# Changing a minibinder against a Brevibacillus transcriptional regulator

We start with a helical minibinder of 89 residues that lays its second helix across its target, a transcriptional regulator from an unclassified Brevibacillus, or possibly one domain of it.

The target sequence: MFGLGKSRTPLGKFLDQNRIMQKEVEQETKISNPIVTKACNDPNYIPSPSIQKKFLDFVRKKGWKQAKAHDLWPM

The starting design: MSKEEKIKEYKEKMEKIKKYIKENGVKKEILQDFLDIAVIALELKEMGVSSEEDKEAYKEFLKFLEENIKELEKVDKNIDFEDFKKIFQ

Predicted complex (target, then binder):
């Protein structure tokens, strides 16, 4: 039941833990705000490979050096 | 991760997908493994060196993808699998 709060995806949790604003993600990845927001909050959203690589490059640059796609999009 | 380790991961994922599909058919649960192979391929291209072994691995996956593309499209309608194929060409 999707009730009163948003689920945080692994990407969203990483941003929260490191005090990274979504705007920084948008600026560095060139991914639009609606897509970044969805990637942070919708656990059922699986991006295209190109978008996945952009998110992976971002989190690796910001300290998650060993991140793999399954870390961000677990099945 | 070294290029050799990425190639190993690519091949392991390919074998996992083949086994899964033979036993279960194409289902949502294997989708991310297909996407992982594409991401690894993009990372290998970013490293700037394509061996003949890399190209053969891409041809193998591309053939497998084409054999399963209609079933994959049923699993997820938002992913453009034609653009996906371009990664391996």
């Amino acid at each position: 039941m999707f009730g009163l709060g948003k689920s945080r995806t692994p990407l969203g949790k990483f941003l929260d833990q490191n005090r990274i604003m979504q705007k920084e993600v948008e600026q560095e990845t060139k991914i639009s705000n609606p897509i970044v927001t969805k990637a942070c909050n919708d656990p059922n959203y699986i991006p295209s490979p190109s978008i996945q690589k952009k998110f992976l490059d971002f989190v690796r640059k910001k300290g998650w050096k060993q991140a793999k796609a399954h870390d961000l999009w677990p099945m | 991760m070294s290029k050799e380790e990425k190639i190993k991961e690519y091949k392991e994922k390919m074998e996992k997908i083949k086994k899964y599909i033979k036993e279960n058919g194409v289902k949502k649960e294997i989708l991310q493994d297909f996407l992982d192979i594409a991401v690894i391929a993009l990372e290998l291209k970013e490293m700037g060196v394509s061996s003949e072994e890399d190209k053969e691995a891409y041809k193998e996956f591309l053939k497998f993808l084409e054999e399963n593309i209609k079933e994959l499209e049923k699993v997820d309608k938002n992913i453009d699998f034609e653009d996906f194929k371009k990664i391996f060409q």

Nothing here comes from measurement: every structure and every effect is predicted.

On that second helix, the binder's L35, A38, V39 and L42 gather around the target's P49, joined by I87 from the fourth helix. To one side, binder Q32 and D36 form hydrogen bonds with target Q52 and H70, respectively. To the other, binder E43 forms a salt bridge with target R60, and binder E46 with target K53. From the first helix, E9 pairs with target K68. This design is our first running best, and each new one is made from the running best of the moment.

1. Put simply, Q to N at position 32 with A to Y at position 38 is predicted to make the binder stick far less tightly. Binder Q32 hydrogen-bonds to target Q52 and rests against H70 and M75, while binder A38 sits against target P49. The variant has no reliable placement. Asparagine may fall short, or tyrosine may crowd the proline; we cannot separate the two.

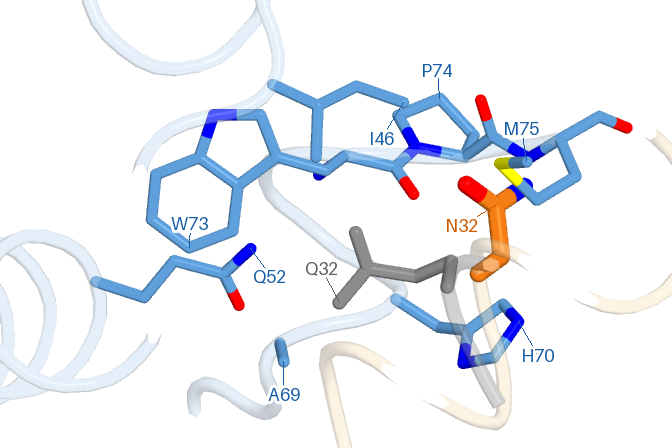
Q to N at position 32, laid onto the earlier pose near target Q52, H70 and M75, with the old side chain gray, the new one orange and target residues blue. Dashes in these pictures mark polar contacts in a single prediction; the text follows the consensus of the predictions, so the two can differ.

2. We compare L to F at position 31 plus V to N at position 39 with the running best, and predicted binding is far worse. Binder L31 only grazes target I46 and M75, whereas V39 presses against target P49 and Q52. No trustworthy complex emerges. Plausibly, a polar amide covers the nonpolar proline ring poorly, though the larger phenylalanine may contribute.

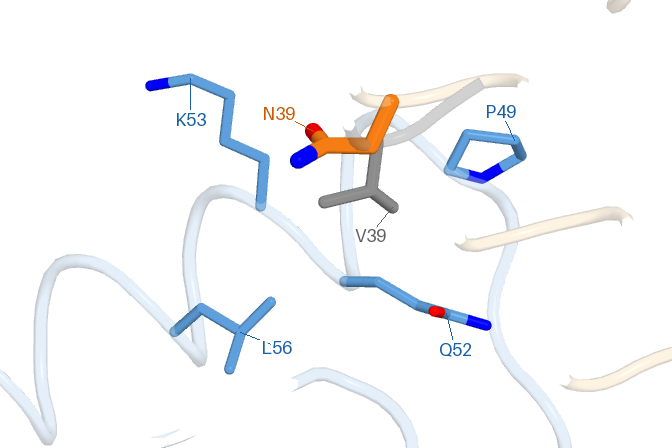
V to N at position 39, overlaid on the earlier pose beside target P49 and Q52.

3. Consider E to L at position 9 with L to E at position 35: the prediction is much looser binding. The binder gives up its salt bridge to target K68 and a leucine against target P49, and cannot be placed with confidence. A carboxylate is costly to strip of water, so it may sit badly beside the proline.

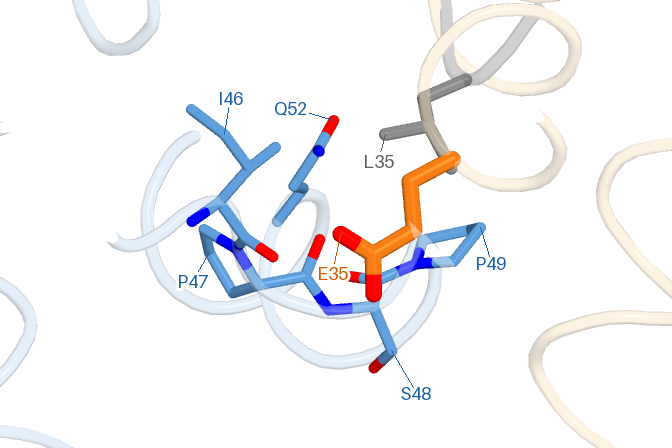
L to E at position 35, with target I46, P49 and Q52.

4. Modelled with the target, the variant carrying L to M at position 35 and E to M at position 46 appears a far weaker binder. In the running best, L35 meets target P49, and E46 pairs with target K53 while lying near the like-charged D57. The new contacts are uncertain. Methionine's flexibility or the lost salt bridge may outweigh any relief from repulsion.

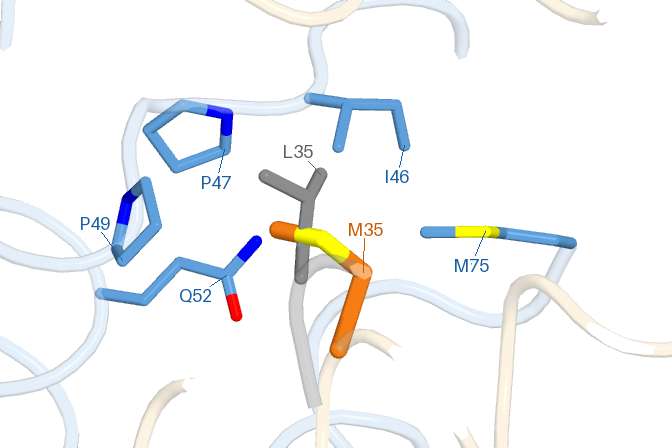
L to M at position 35, among target I46, P49, Q52 and M75.

5. With E to K at position 9 and D to E at position 54 introduced, computed affinity falls sharply. Binder D54, on the third helix, has no lasting contact with the target, while E9 pairs with target K68. A lysine there could turn attraction into repulsion, but without a dependable pose that remains an inference.

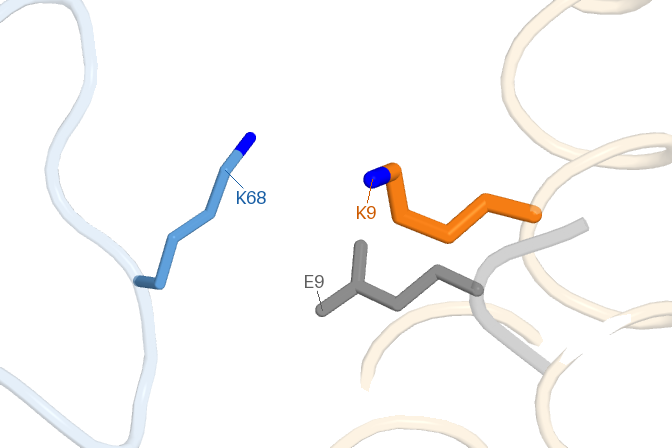
E to K at position 9, with target K68.

6. In short, V to I at position 39 with E to A at position 43 is expected to loosen binding greatly. Isoleucine adds a carbon where valine meets target P49 and Q52, and alanine removes the acid that pairs with target R60 and leans on K53. No clear binding mode remains. Crowding, lost charge pairing or both could be responsible.

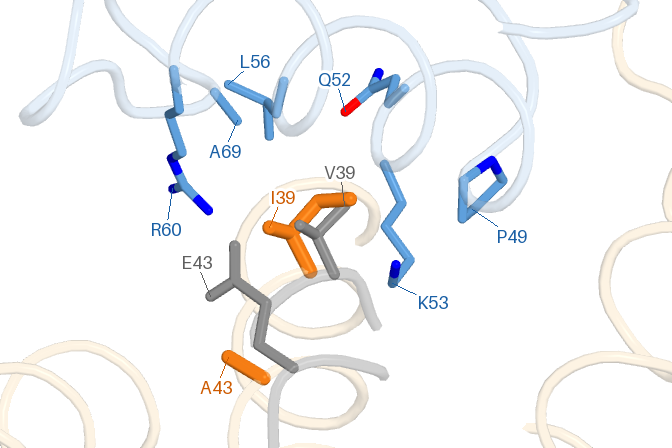
V to I at position 39 and E to A at position 43, near target P49, Q52, K53 and R60.

7. Set against the running best, V to D at position 39 with M to N at position 47 is predicted to bind far worse. Binder M47 makes no consistent contact, so suspicion falls on position 39, where a charge replaces the nonpolar surface against target P49 and Q52. The variant's placement is too uncertain to confirm this.

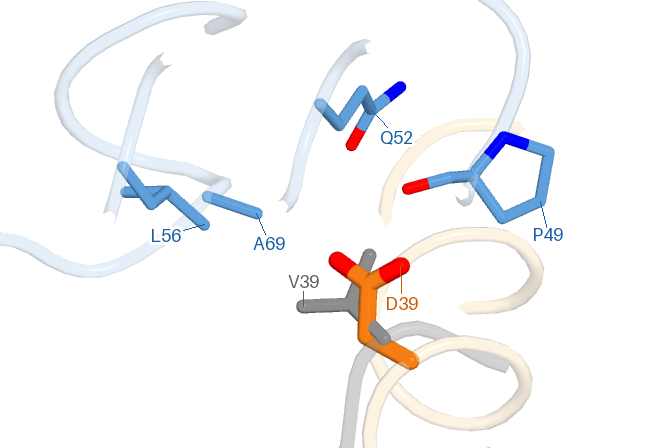
V to D at position 39, laid onto the earlier pose by target P49, Q52 and L56.

8. Consider E to L at position 9 with I to E at position 69: the prediction is much tighter binding. Binder L9 only brushes target K68, so that salt bridge is gone, and binder E46 stops nestling against target K53. Position 69, on the third helix, has no stable target contact before or after. The contacts do not explain the gain. Both changes carry forward in the new running best. Since design 3 also has L9, its glutamate at 35 now looks the likelier culprit.

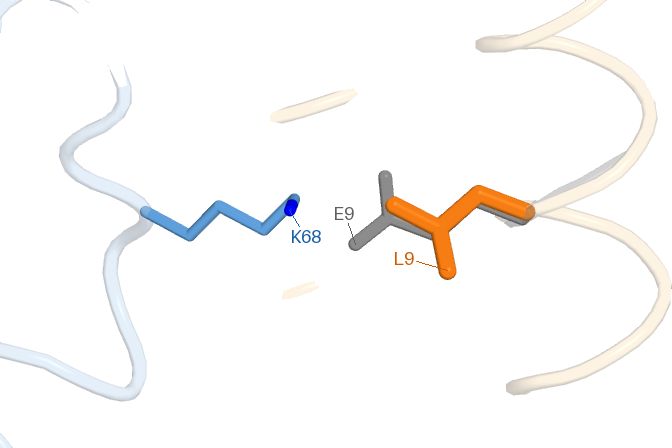
E to L at position 9, with target K68.

9. In the modelled complex, D to S at position 76 with I to R at position 87 seems to give a far weaker binder. Binder D76, in a loop, just skims target I46, while I87 helps enclose target P49. The variant finds no convincing pose. A long, charged arginine may be a poor substitute in that nonpolar cluster.

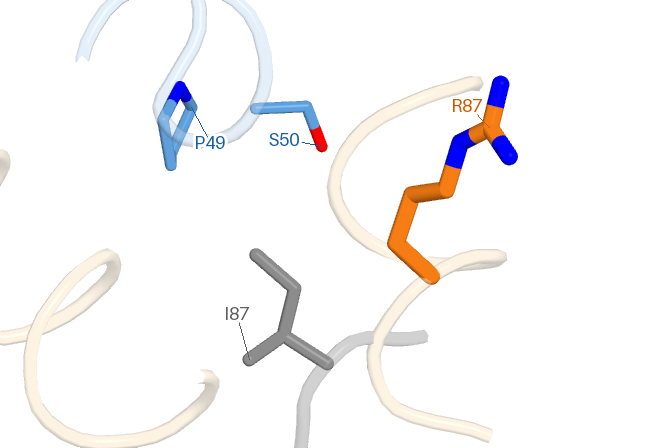
I to R at position 87, overlaid on the earlier pose near target P49 and S50.

10. Once Q to E at position 32 and D to E at position 33 are in, predicted affinity drops steeply. Binder D33 hardly reaches target H70, but Q32 bonds to target Q52 and now lies against H70 and W73. We have no reliable new contacts. Glutamate keeps glutamine's length but adds charge and loses its hydrogen-bond donor, which may matter here.

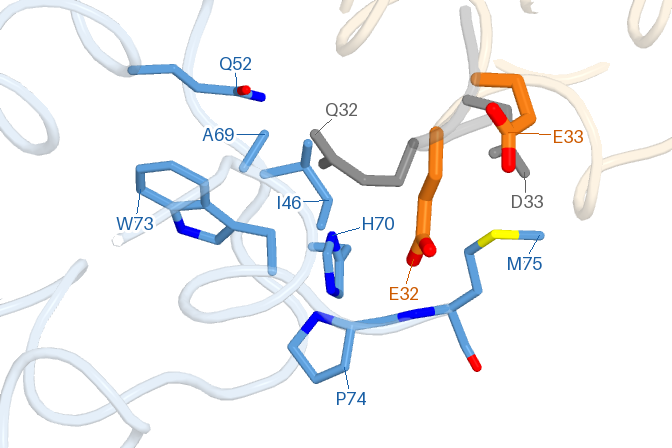
Q to E at position 32 and D to E at position 33, with target Q52, H70 and W73.

11. Put simply, D to E at position 33 with L to F at position 42 is predicted to make the binder hold far less tightly. Position 33 still grazes target H70. F42 keeps leucine's contacts with target P49 and K53 and adds S50, while binder D83 gains a hydrogen bond to target S48 and packing against S48 and P49. These added contacts do not account for the loss; perhaps the bulky ring strains the fit.

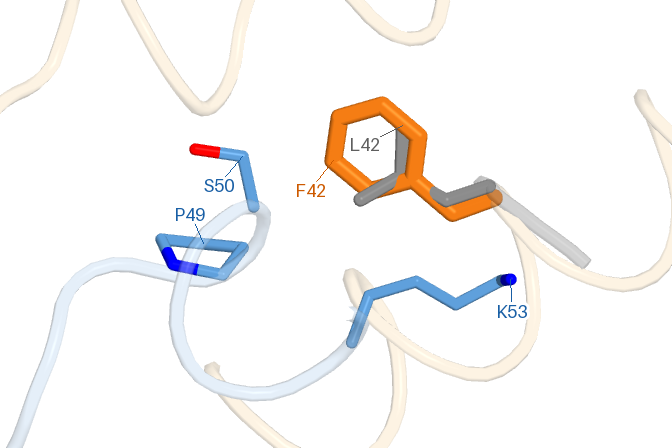
L to F at position 42, with target P49, S50 and K53.

12. We weigh Q to N at position 32 plus E to Q at position 43 against the running best, and computed binding is far worse. The binder sits differently. N32 leaves target Q52, H70 and W73 for faint contact with target K38 and D42, and Q43 has no steady partner where glutamate pairs with target R60. The original residues may help fix the helix's orientation.

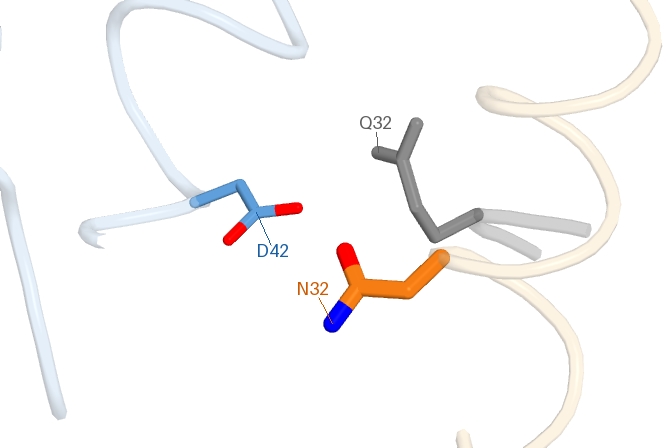
Q to N at position 32, with the old binder laid onto the new pose near target D42.

13. Take K to R at position 28 with V to A at position 39: the expectation is much looser binding. Binder K28 only just reaches target N44, and arginine keeps its charge. Alanine, however, trims away surface that meets target P49 and Q52. A resulting gap is a reasonable guess, though the variant cannot be positioned reliably.

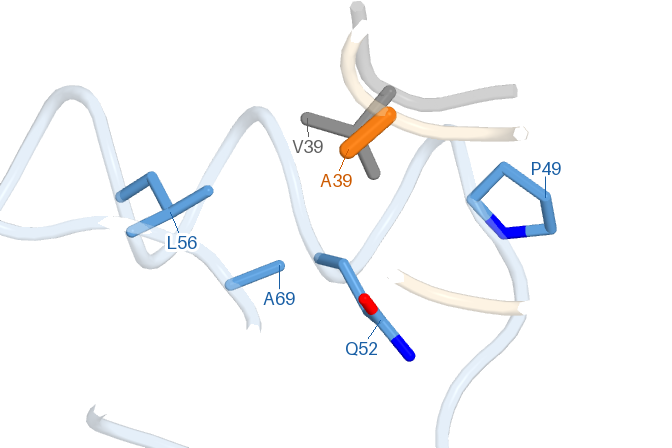
V to A at position 39, laid onto the earlier pose beside target P49 and Q52.

14. Modelled with the target, the variant with D to Q at position 33 and E to R at position 43 looks a far weaker binder. Binder D33 is marginal at target H70, whereas E43 forms the salt bridge to target R60. No secure pose results. Arginine would bring a positive charge toward target R60 and K53, so repulsion is a plausible cause.

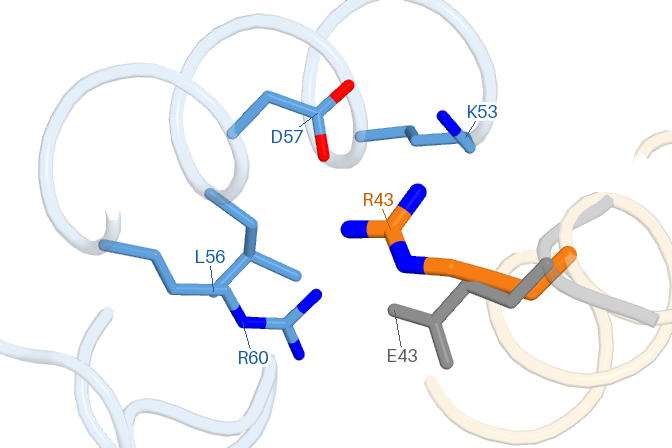
E to R at position 43, overlaid on the earlier pose with target K53, D57 and R60.

15. With L to I at position 31 and Q to D at position 32 introduced, predicted affinity falls a long way. Binder L31 by now rests on target I46, and Q32 engages target Q52, H70 and W73. The new arrangement is unresolved. Aspartate lacks both glutamine's reach and its donor group, which may hurt, as may the altered branching at 31.

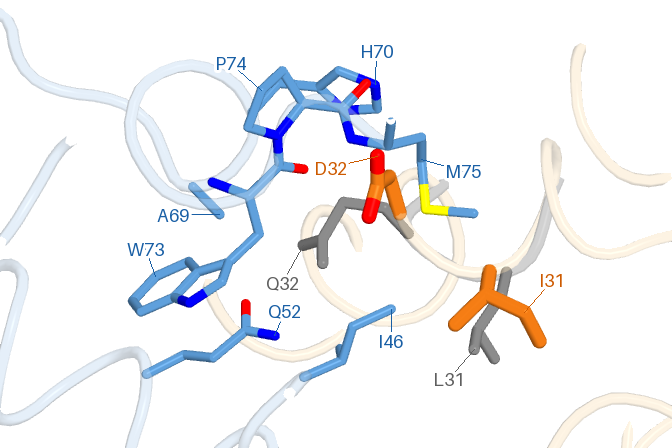
Q to D at position 32 and L to I at position 31, laid onto the earlier pose near target I46, Q52, H70 and W73.

16. In short, L to I at position 42 with F to Y at position 84 is expected to tighten binding greatly. I42 keeps target K53 but lets go of P49, while Y84, on the fourth helix, meets that proline as phenylalanine does. Binder L35 gains contact with target S48 and Q52, and binder D83 hydrogen-bonds to target S48. The helices may settle more snugly, though design 11 shows that this hydrogen bond is not sufficient. Neither change can take sole credit, and both enter the running best.

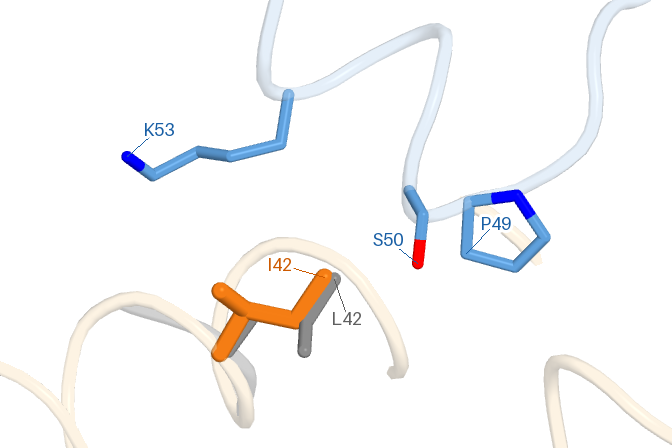
L to I at position 42, with target P49, S50 and K53.

17. Compared with the running best, L to M at position 35 with E to S at position 43 is predicted to bind far worse. Binder L35 spans target I46, S48, P49 and Q52, and E43 lies along target K53 and pairs with R60. The variant has no credible placement. Serine cannot keep the salt bridge, and methionine may fit less well, but here, as in design 4, its effect is tangled with the loss of an acid.

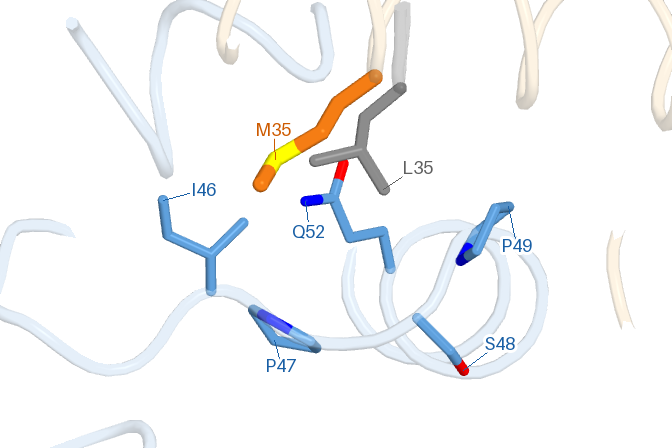
L to M at position 35, overlaid on the earlier pose among target I46, S48, P49 and Q52.

18. Take K to R at position 13 with L to R at position 35: predicted binding is about the same as the running best's. On the first helix, position 13 loses a glancing contact with target H70. R35 keeps target I46, P49 and Q52 but not S48, and binder D83 no longer lies against target P49. Arginine's hydrocarbon stem may stand in for leucine while its charged tip reaches water. Neither change is kept.

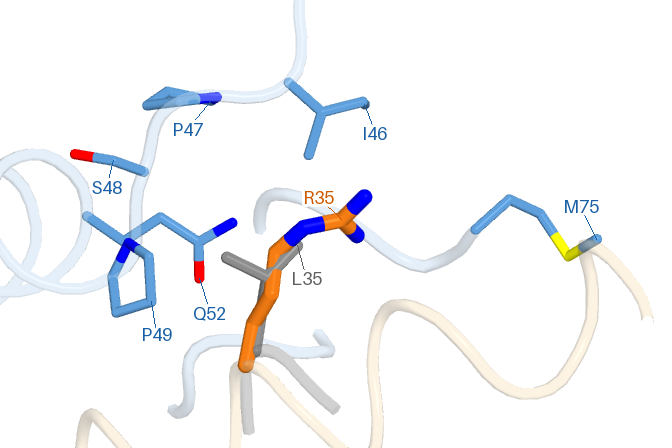
L to R at position 35, with target I46, S48, P49 and Q52.

The overall best is design 16, which carries E to L at position 9, L to I at position 42, I to E at position 69 and F to Y at position 84. Its interface is modelled with confidence, and it is predicted to bind far better than the start.

Its sequence: MSKEEKIKLYKEKMEKIKKYIKENGVKKEILQDFLDIAVIAIELKEMGVSSEEDKEAYKEFLKFLEENEKELEKVDKNIDFEDYKKIFQ

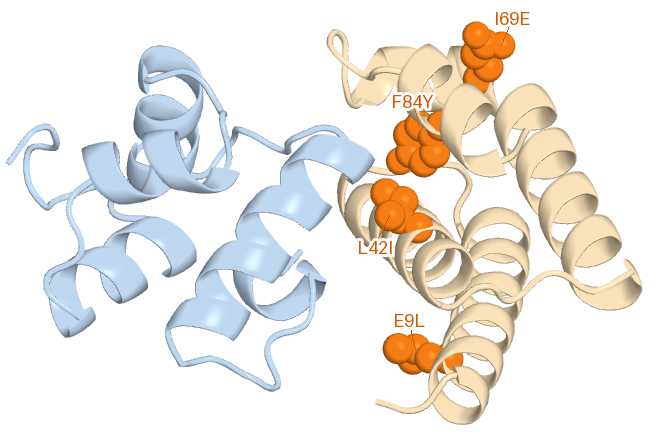
The whole final complex, with the target pale blue, the binder pale orange and the side chains that differ from the start as orange spheres.

So what does this target want? The predictions favor a close, largely nonpolar enclosure for target P49, built from binder L35, A38, V39, Y84 and I87, with I42 alongside on target K53. Around it they favor polar anchors: binder Q32 to target Q52, binder D36 to target H70, and binder D83 to target S48 and S50. Acids at binder positions 43 and 46 answer the target's R60 and K53.

Because every change comes paired with another, the cautions are inferences. The predictions favor keeping glutamine at 32, valine at 39 and glutamate at 43, since every design that replaces one fares far worse, even when the substitute is similar. They argue against aromatic rings at 38 and 42, arginine at 87, lysine at 9, and glutamate or methionine at 35, although arginine at 35 appears tolerated. The salt bridge to target K68 seems dispensable, and extra contacts alone do not promise tighter predicted binding.